# Varying an antibody Fv against glycyl-tRNA synthetase subunit alpha

The target is glycyl-tRNA synthetase subunit alpha from Bacteroidota.

Target sequence, possibly a single domain: MDFKKTFLFFSFLAYCTFQAQTLNLYGGADQDQYLGCLNCDTFDKNSIWNKYSDYGNVYSSKSIWNTYGNYGSSYSTYSPWSSYASYPPVIVDQDGNFFGFLTLNTYKSERSELELAHILCKYHEDIKTDINGWYEKLFR

Starting Fv, with heavy and light chains each numbered sequentially: VH: QVQLVQSGAEVKKPGASVKVSCKASGYTLTDFAIHWVRQAPGQGLEWMGRIALDVGDTKYAPRLQDRVTMTRDTSTSTVYMELSSLRSEDTAVYYCARKQSVSDAYWGQGTTVTVSS VL: DVVMTQSPLSLPVTLGQPASISCKSSQSRLDDDPPDIINWFQQRPGQSPRRLIYWVSKRASGVPDRFSGSGSGTDFTLKISRVEAEDVGVYYCMQSLDSVNTFGQGTRLEIK

The two are predicted to dock like this:
């Protein structure tokens, strides 16, 4: 494996895994509906990467991967995947620090600048079909 | 600057209904929810529910969900809280408030509702 | 339903001294439950409430740094490092859970 590729990949994983905080997603009109942890492992009950959790299951009403749900439909005003959502979810760490809105709506003031948020926005259609594979790609 | 201006005081008899208005002014009115909180004389705050202004979605406190209805009129930037089957225990000051987890909260001036026979 | 219990309910404090208000949630918490959404409000005599603290520990805009919030699980605390005359009023905690909000019963802060 190329040293440059290994270093860059390790640096990205270190940013995602060595920060002393969890990145949590909250939705709804008041951003008080918990939607899961963006950087938790695949066994955590709060992880969007746990396909058996309320937040990673593509059929769950609390899942951003549920294409028919309030938080996963591209037509929902609560969904990160709607380009015109009025109430996209917010990224907040466990200390209450705000990291912006997770949203495809590029006109949303305070849209998140996190690399992870941009990856989720770019690949959300692919991620929901292979949640474990994408976790391995992003966090290993 | 966001302002929330409420309708005036009301006196009602037991069994009647009351409808309190809250007019919002400011920047983007459809990007927030309006909450209703009441405070009986000498008592603490009680959350009643909220309405999402853009879509009209509501969430009510479980104790009040059978008697409270919240609506909005987006053309006038006004929300309404209606409480039915009034009792003397419903005598209170009723506040509307804008609450967001990551921004300032704003409160209306309050509306006194008195329920007496 | 969730009950938020504040203590003390009445808090006489000498000017310039610290004050501490406790708020406890009746909901049992597991180690891996979602983070808490806790707000603290101040209501001065004759005024509408105002938010002091959101997300457990974050000060709202314009709130002096003598106010601080902390806590986790079921136990949360509001501290005032040095009480000033303008701090007289009633303080409320509020928990948000599944889009339902629940206030504590309030703590009346007075200058003795």
């Amino acid at each position: 494996m190329d040293f440059k590729k290994t270093f860059l990949f390790f640096s990205f994983l270190a940013y995602c895994t060595f920060q002393a905080q969890t990145l949590n997603l909250y939705g709804g009109a008041d951003q008080d509906q918990y939607l899961g942890c963006l950087n938790c492992d695949t066994f955590d009950k709060n992880s969007i990467w746990n396909k058996y959790s309320d937040y990673g299951n593509v059929y769950s009403s609390k899942s951003i991967w549920n294409t028919y749900g309030n938080y996963g439909s591209s037509y929902s005003t609560y969904s990160p995947w709607s380009s015109y959502a009025s109430y996209p979810p917010v990224i907040v760490d466990q200390d209450g620090n705000f990291f912006g809105f997770l949203t495809l709506n590029t006109y949303k003031s305070e849209r998140s600048e996190l690399e992870l948020a941009h990856i989720l926005c770019k690949y959300h259609e692919d991620i929901k079909t292979d949640i474990n594979g994408w976790y391995e790609k992003l966090f290993r | 600057q966001v302002q929330l201006v409420q309708s005036g005081a009301e006196v009602k008899k037991p069994g009647a209904s009351v409808k309190v208005s809250c007019k919002a002014s400011g920047y983007t009115l459809t990007d927030f929810a309006i909450h209703w909180v009441r405070q009986a004389p000498g008592q603490g705050l009680e959350w009643m529910g909220r309405i999402a202004l853009d879509v009209g979605d509501t969430k009510y406190a479980p104790r009040l969900q059978d008697r409270v209805t919240m609506t909005r009129d987006t053309s006038t930037s006004t929300v309404y809280m209606e409480l039915s089957s009034l009792r003397s225990e419903d005598t209170a000051v009723y506040y509307c408030a804008r609450k967001q987890s990551v921004s300032d909260a704003y409160w209306g001036q309050g509306t006194t509702v008195t329920v007496s026979s | 339903d969730v009950v938020m219990t504040q203590s003390p309910l009445s808090l006489p404090v000498t000017l310039g001294q610290p004050a501490s208000i406790s708020c406890k949630s009746s909901q049992s918490r597991l180690d891996d439950d979602p983070p808490d959404i806790i707000n603290w409000f101040q209501q001065r005599p004759g005024q509408s409430p105002r938010r002091l603290i959101y997300w457990v520990s974050k000060r709202a805009s314009g709130v002096p740094d003598r106010f601080s919030g902390s806590g986790s699980g079921t136990d949360f605390t509001l501290k005032i490092s040095r009480v000033e005359a303008e701090d007289v009023g009633v303080y409320y905690c509020m928990q948000s859970l599944d889009s339902v909000n629940t206030f504590g019963q309030g703590t009346r802060l007075e200058i003795k």

All structures and effects described here come from computation, not from experiment.

## Light CDR-L1 and CDR-L3

The first variant combines two light-chain changes, P to Y at position 34 and S to G at position 96. Light P34 rests against target Y34, while light S96 only grazes target D32.

The complex with this variant is predicted to be less tight than the starting one, so neither change is kept. The model finds no reliable binding arrangement, leaving no new contacts to inspect. Replacing a rigid proline and adding a flexible glycine could each loosen a loop, but their effects cannot be separated here.

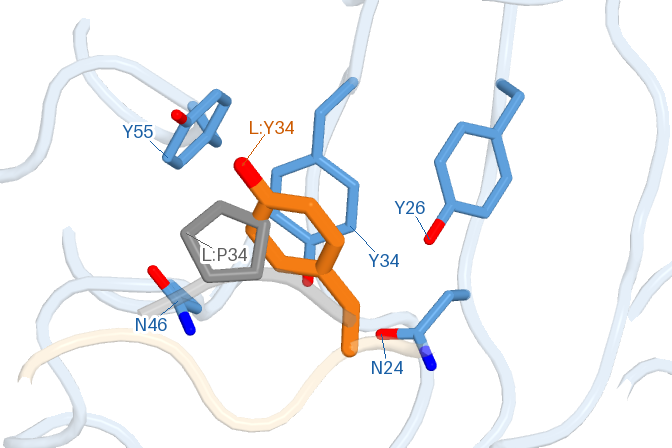
Light P to Y at position 34, with the old side chain gray, the new one orange, and target N24, Y26, Y34, N46 and Y55 blue. Each close-up shows one of several predicted models, with close polar atoms joined by dashes; the text counts only contacts that most of the models share.

## The heavy-chain loops

The next change is D to F at heavy position 31, in CDR-H1. The aspartate lightly touches target S86, Y87 and K108.

This variant loses a great deal of predicted affinity and is set aside. Its placement on the target is uncertain, but a large hydrophobic ring plausibly suits this spot, beside a serine and a lysine, less well than a small acid does.

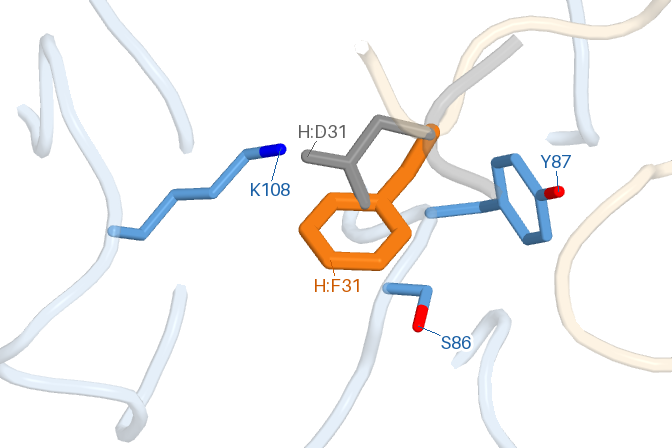
Heavy D to F at position 31, with target S86, Y87 and K108.

Another variant pairs D to F at heavy position 54 with D to E at light position 33. Heavy D54, in CDR-H2, hydrogen-bonds to target T77 and S86, lies against S86 and Y87, and bonds to Y87 through its backbone. Light D33 forms a salt bridge with target K45.

With this pair, the binder ends up binding far worse in the model, and the starting design stays. No dependable structure emerges. Glutamate keeps its charge, whereas phenylalanine cannot make the side-chain hydrogen bonds, so the heavy change is the likelier cause, though it is not tested alone.

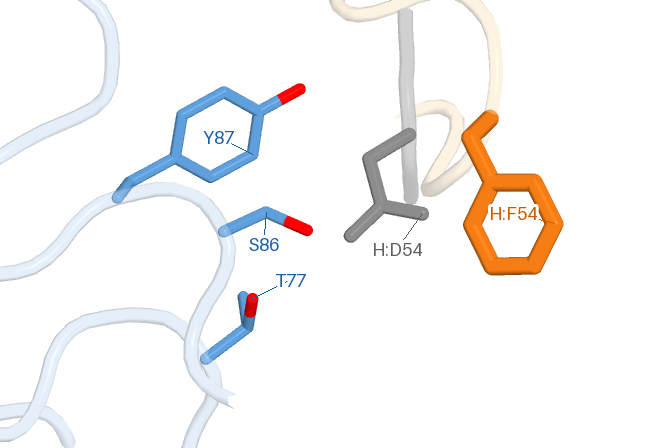
Heavy D to F at position 54, overlaid on the earlier design's pose, with target T77, S86 and Y87.

In CDR-H3, the change is S to A at heavy position 103, where the serine has no lasting contact with the target.

The modelled complex is about as tight as that of the best design so far, and the change is not adopted. Alanine makes no lasting contact either, which suggests that the hydroxyl contributes little. Elsewhere, light K58 stops packing against target N97, at no evident cost.

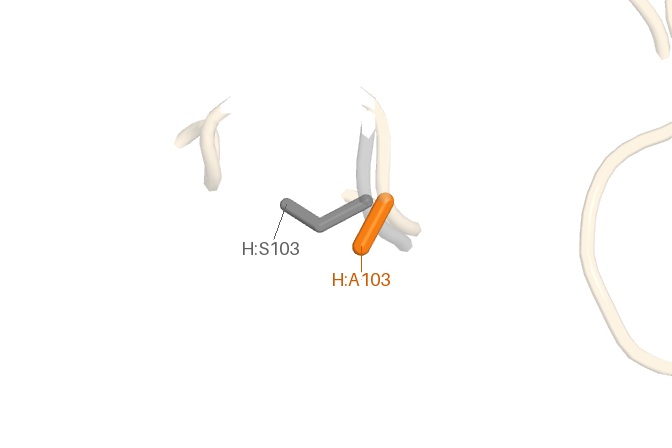
Heavy S to A at position 103, with no target residue near enough to draw.

## The light chain near target N97 and K45

Two light-chain changes come together: K to Y at position 58 and D to Y at position 98. Light K58, in CDR-L2, lies along target G96 and N97 and hydrogen-bonds to N97. Light D98, in CDR-L3, has no stable partner on the target.

The variant is predicted to lose much of its affinity, and both changes are dropped. It cannot be placed with confidence. A stiff ring may follow the target loop less well than a flexible lysine, but the tyrosine at light position 98 could also be responsible.

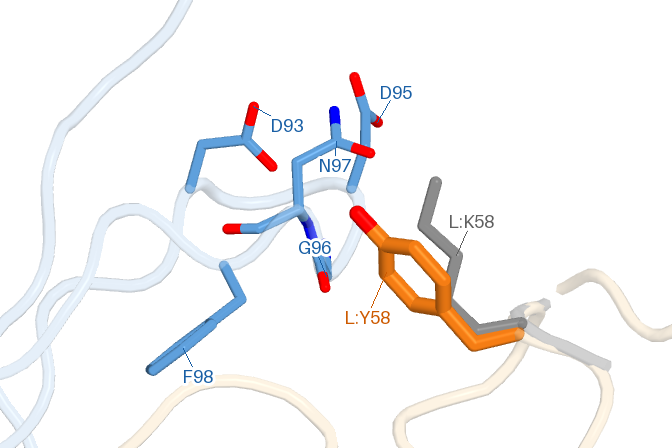
Light K to Y at position 58, overlaid on the earlier design's pose, with target D93, D95, G96, N97 and F98.

In CDR-L1, the change is D to N at light position 32. This aspartate sits against target K45, forms a salt bridge with it, and hydrogen-bonds through its backbone to target N46.

With the asparagine, the binder is expected to bind about as well as before, and the aspartate stays. Neutral light N32 merely brushes target K45, and light K58 again loses its packing on target N97. The salt bridge seems dispensable, perhaps because neighbouring light D33 also pairs with that lysine.

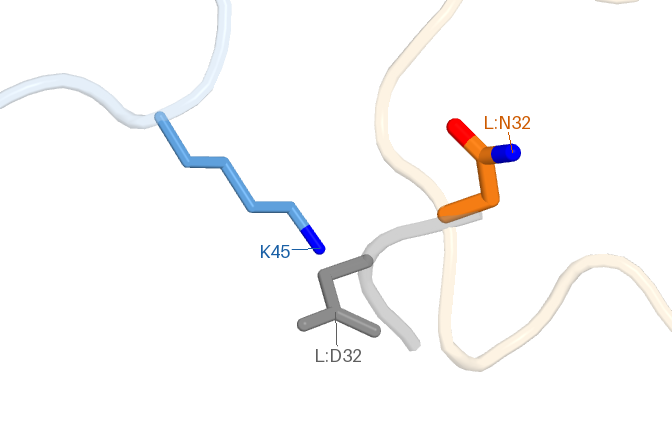
Light D to N at position 32, with the old binder overlaid on the new pose beside target K45.

## The heavy chain around target Y87

Heavy position 54 now changes on its own, from D to Q. The aspartate's partners are target T77, S86 and Y87.

The computed complex holds about as tightly as that of the best design so far, which remains in place. Heavy Q54 loses the hydrogen bond to target T77 but retains the one to S86, along with the backbone bond and packing at Y87. The charge therefore appears unnecessary, and a polar group that reaches target S86 may be enough.

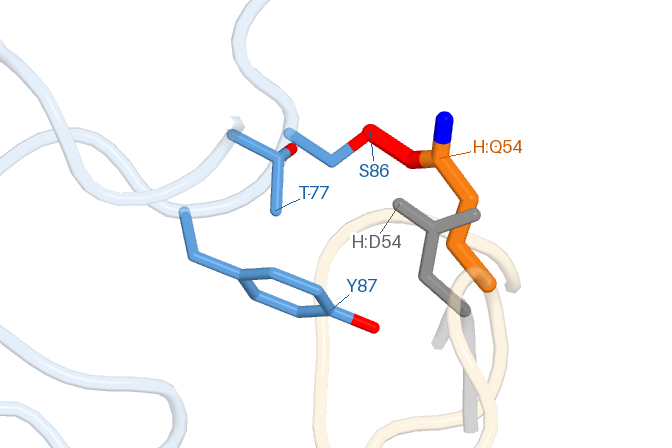
Heavy D to Q at position 54, with target T77, S86 and Y87.

The next change is F to G at heavy position 32, whose phenylalanine makes only glancing contact with target Y87.

This variant roughly keeps its predicted affinity and is not carried forward. Heavy G32 makes a backbone hydrogen bond to target Y87, and heavy D31 settles against the same tyrosine. Meanwhile heavy T30 loses its backbone bond there and heavy A52 its packing, so gains and losses probably cancel.

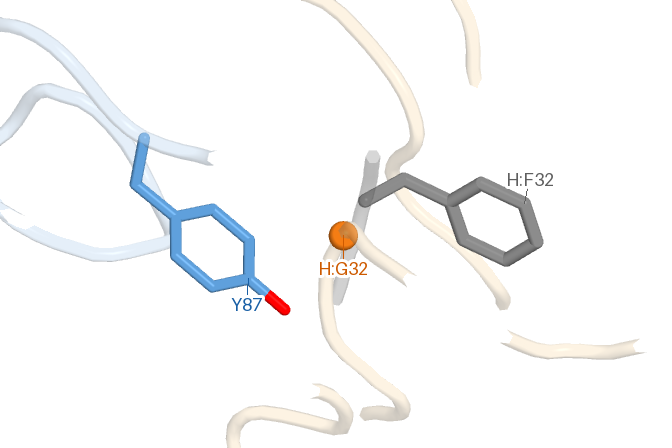
Heavy F to G at position 32, with target Y87.

Next door, the change is D to G at heavy position 31, removing the side chain that skims target S86, Y87 and K108.

As for this glycine, the binder ends up with about the same modelled binding, and the aspartate is retained. Heavy G31 lightly touches target A29, S86 and Y87. The hydrogen bonds from heavy T30 to target Y87 and from heavy D54 to target T77 disappear, as does the packing of light K58 on target N97. Since the acid can go, the earlier phenylalanine result probably reflects bulk or hydrophobicity more than lost charge.

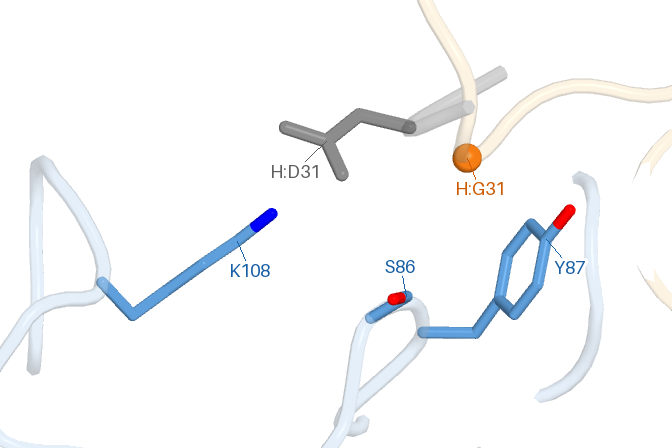
Heavy D to G at position 31, with target S86, Y87 and K108.

## Both chains along target Y26 to D32

One variant combines Q to K at heavy position 100 with S to R at light position 99. Heavy Q100 just reaches target Q31, and light S99 hydrogen-bonds to target D32.

The complex is predicted to be far less tight than that of the best design so far, and the pair is discarded. There is no trustworthy structure to explain why. Although positive charges might seem to suit this acidic stretch, the longer side chains may not fit, and either change could be at fault.

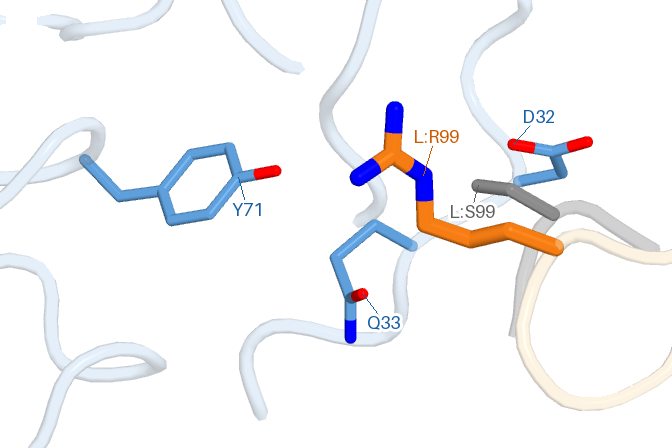
Light S to R at position 99, overlaid on the earlier design's pose, with target D32, Q33 and Y71.

In CDR-H2, the change is R to W at heavy position 50. The arginine forms a salt bridge with target D30.

This variant gains predicted affinity and becomes the best design so far. Heavy W50 presses against target A29, and heavy F32 now meets target Q31. Heavy K99 takes over the salt bridge with target D30 and also hydrogen-bonds to its backbone. The likely benefit is that a broad ring covers a small nonpolar residue while the acid still has a partner. Judging a change means looking at how its neighbours respond.

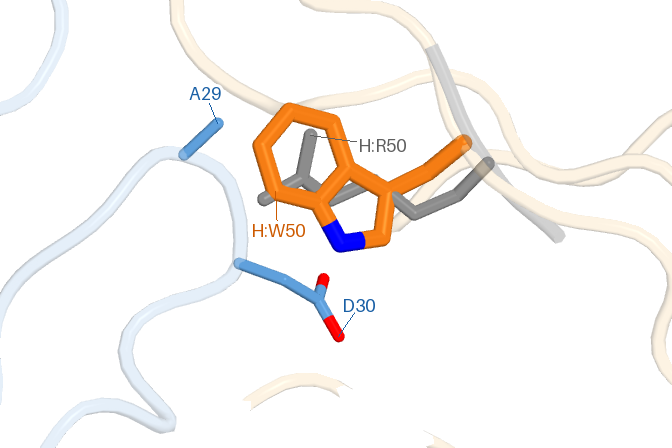
Heavy R to W at position 50, with target A29 and D30.

With heavy W50 in place, two heavy-chain changes follow: A to V at position 33 and A to M at position 105. Heavy A33 lies against target A29, and their backbones share a hydrogen bond. Heavy A105 makes no persistent target contact.

With both changes, the binder is computed to bind better, and both are carried forward. Heavy V33 touches target A29 and D30, while heavy M105 still has no steady partner. Packing is lost between heavy F32 and target Q31, and between heavy H35 and target D30. Valine may fill the space more fully, or methionine may support CDR-H3, but neither can be credited alone.

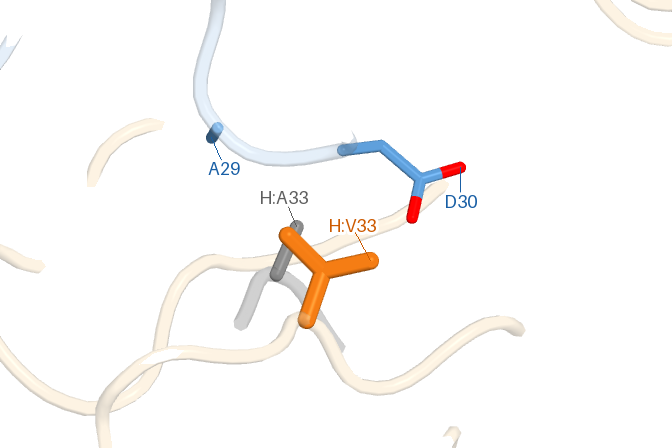
Heavy A to V at position 33, with target A29 and D30.

In CDR-L1, the changes are L to V at light position 30 and I to L at light position 37. Light L30 grazes target K45, and light I37 nestles against target Y26 and D32.

The variant suffers a large loss of predicted affinity, so neither change is kept. Light V30 has no stable target contact, while light L37 keeps the isoleucine's partners. Light D32 loses its salt bridge with target K45, and light W55 comes away from target Y26. Losing that bridge is tolerated in the light N32 variant, so disturbed aromatic packing or a shifted loop seems the likelier cause. Even conservative changes can unsettle other residues.

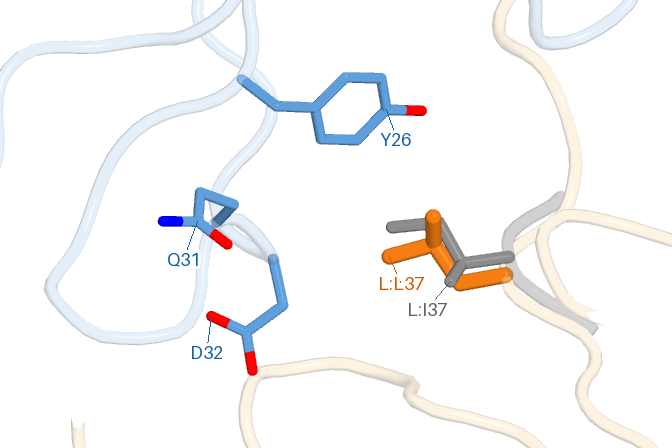
Light I to L at position 37, with target Y26, Q31 and D32.

## Heavy CDR-H2

Here the change is L to Y at heavy position 53. In the best design so far, the leucine makes only faint contact with target Y87.

The complex with this variant is predicted to be tighter, and the change is kept. Heavy Y53 hydrogen-bonds to target Y87 through its backbone, and heavy V102 gains contact with target V90. Heavy T30 loses its backbone bond to target Y87, and heavy V33 its packing on target D30. Leucine makes the same kind of backbone bond in the starting design, so tyrosine may help by positioning the loop, although the contacts do not settle this.

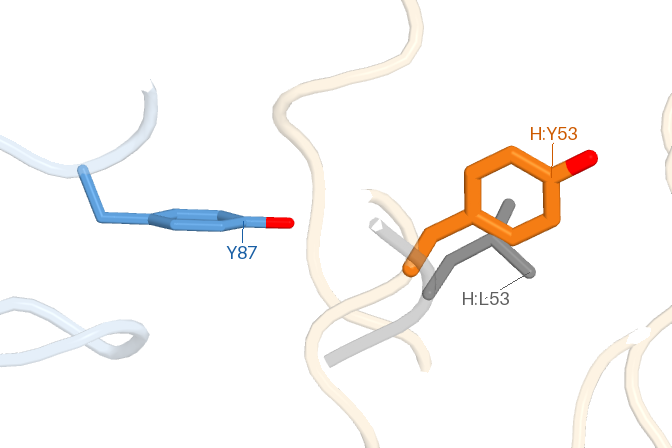
Heavy L to Y at position 53, with target Y87.

## The whole interface

The best design overall carries heavy V33, W50, Y53 and M105 with an unchanged light chain. It is predicted to bind far better than the start, and its interface is modelled with confidence.

Its sequence: VH: QVQLVQSGAEVKKPGASVKVSCKASGYTLTDFVIHWVRQAPGQGLEWMGWIAYDVGDTKYAPRLQDRVTMTRDTSTSTVYMELSSLRSEDTAVYYCARKQSVSDMYWGQGTTVTVSS VL: DVVMTQSPLSLPVTLGQPASISCKSSQSRLDDDPPDIINWFQQRPGQSPRRLIYWVSKRASGVPDRFSGSGSGTDFTLKISRVEAEDVGVYYCMQSLDSVNTFGQGTRLEIK

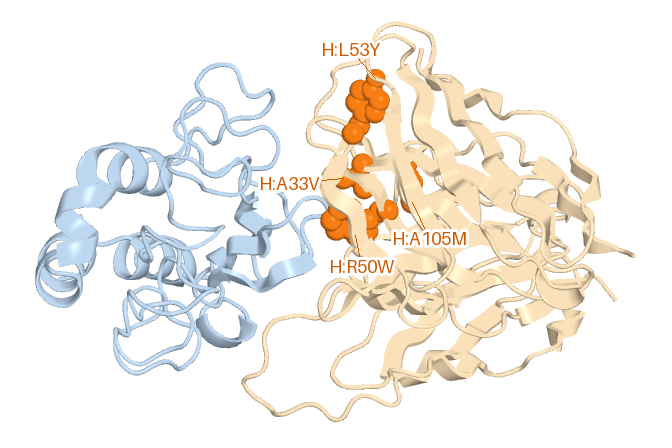
The whole final complex, with the target pale blue, the binder pale orange, and side chains that differ from the start as orange spheres.

At target A29 and D30, the predictions favor nonpolar cover beside polar partners. Tryptophan at heavy position 50 and valine at 33 (tested only together with heavy M105) supply the cover, while heavy H35 and K99 bond to the acid. Target Y87 is held largely by backbone hydrogen bonds from heavy positions 32, 53 and 54, with tyrosine preferred to leucine at 53 and either aspartate or glutamine serving at 54. Heavy D57 bonds to target Y78, and hydrophobic heavy V102 covers target V90 and F98.

On the light chain, the predictions favor keeping P34 against target Y34, hydrophobic I37 and W55 around target Y26, K58 along target D95 to N97, and an acid near target K45. Much of this evidence comes from paired changes, so the individual requirements are less certain.

The predictions argue against phenylalanine at heavy position 31. They also disfavor the paired changes that put aromatic rings in place of hydrogen-bonding heavy D54 or light K58, add long basic side chains near target Q31 and D32, or reshape the nonpolar residues of CDR-L1.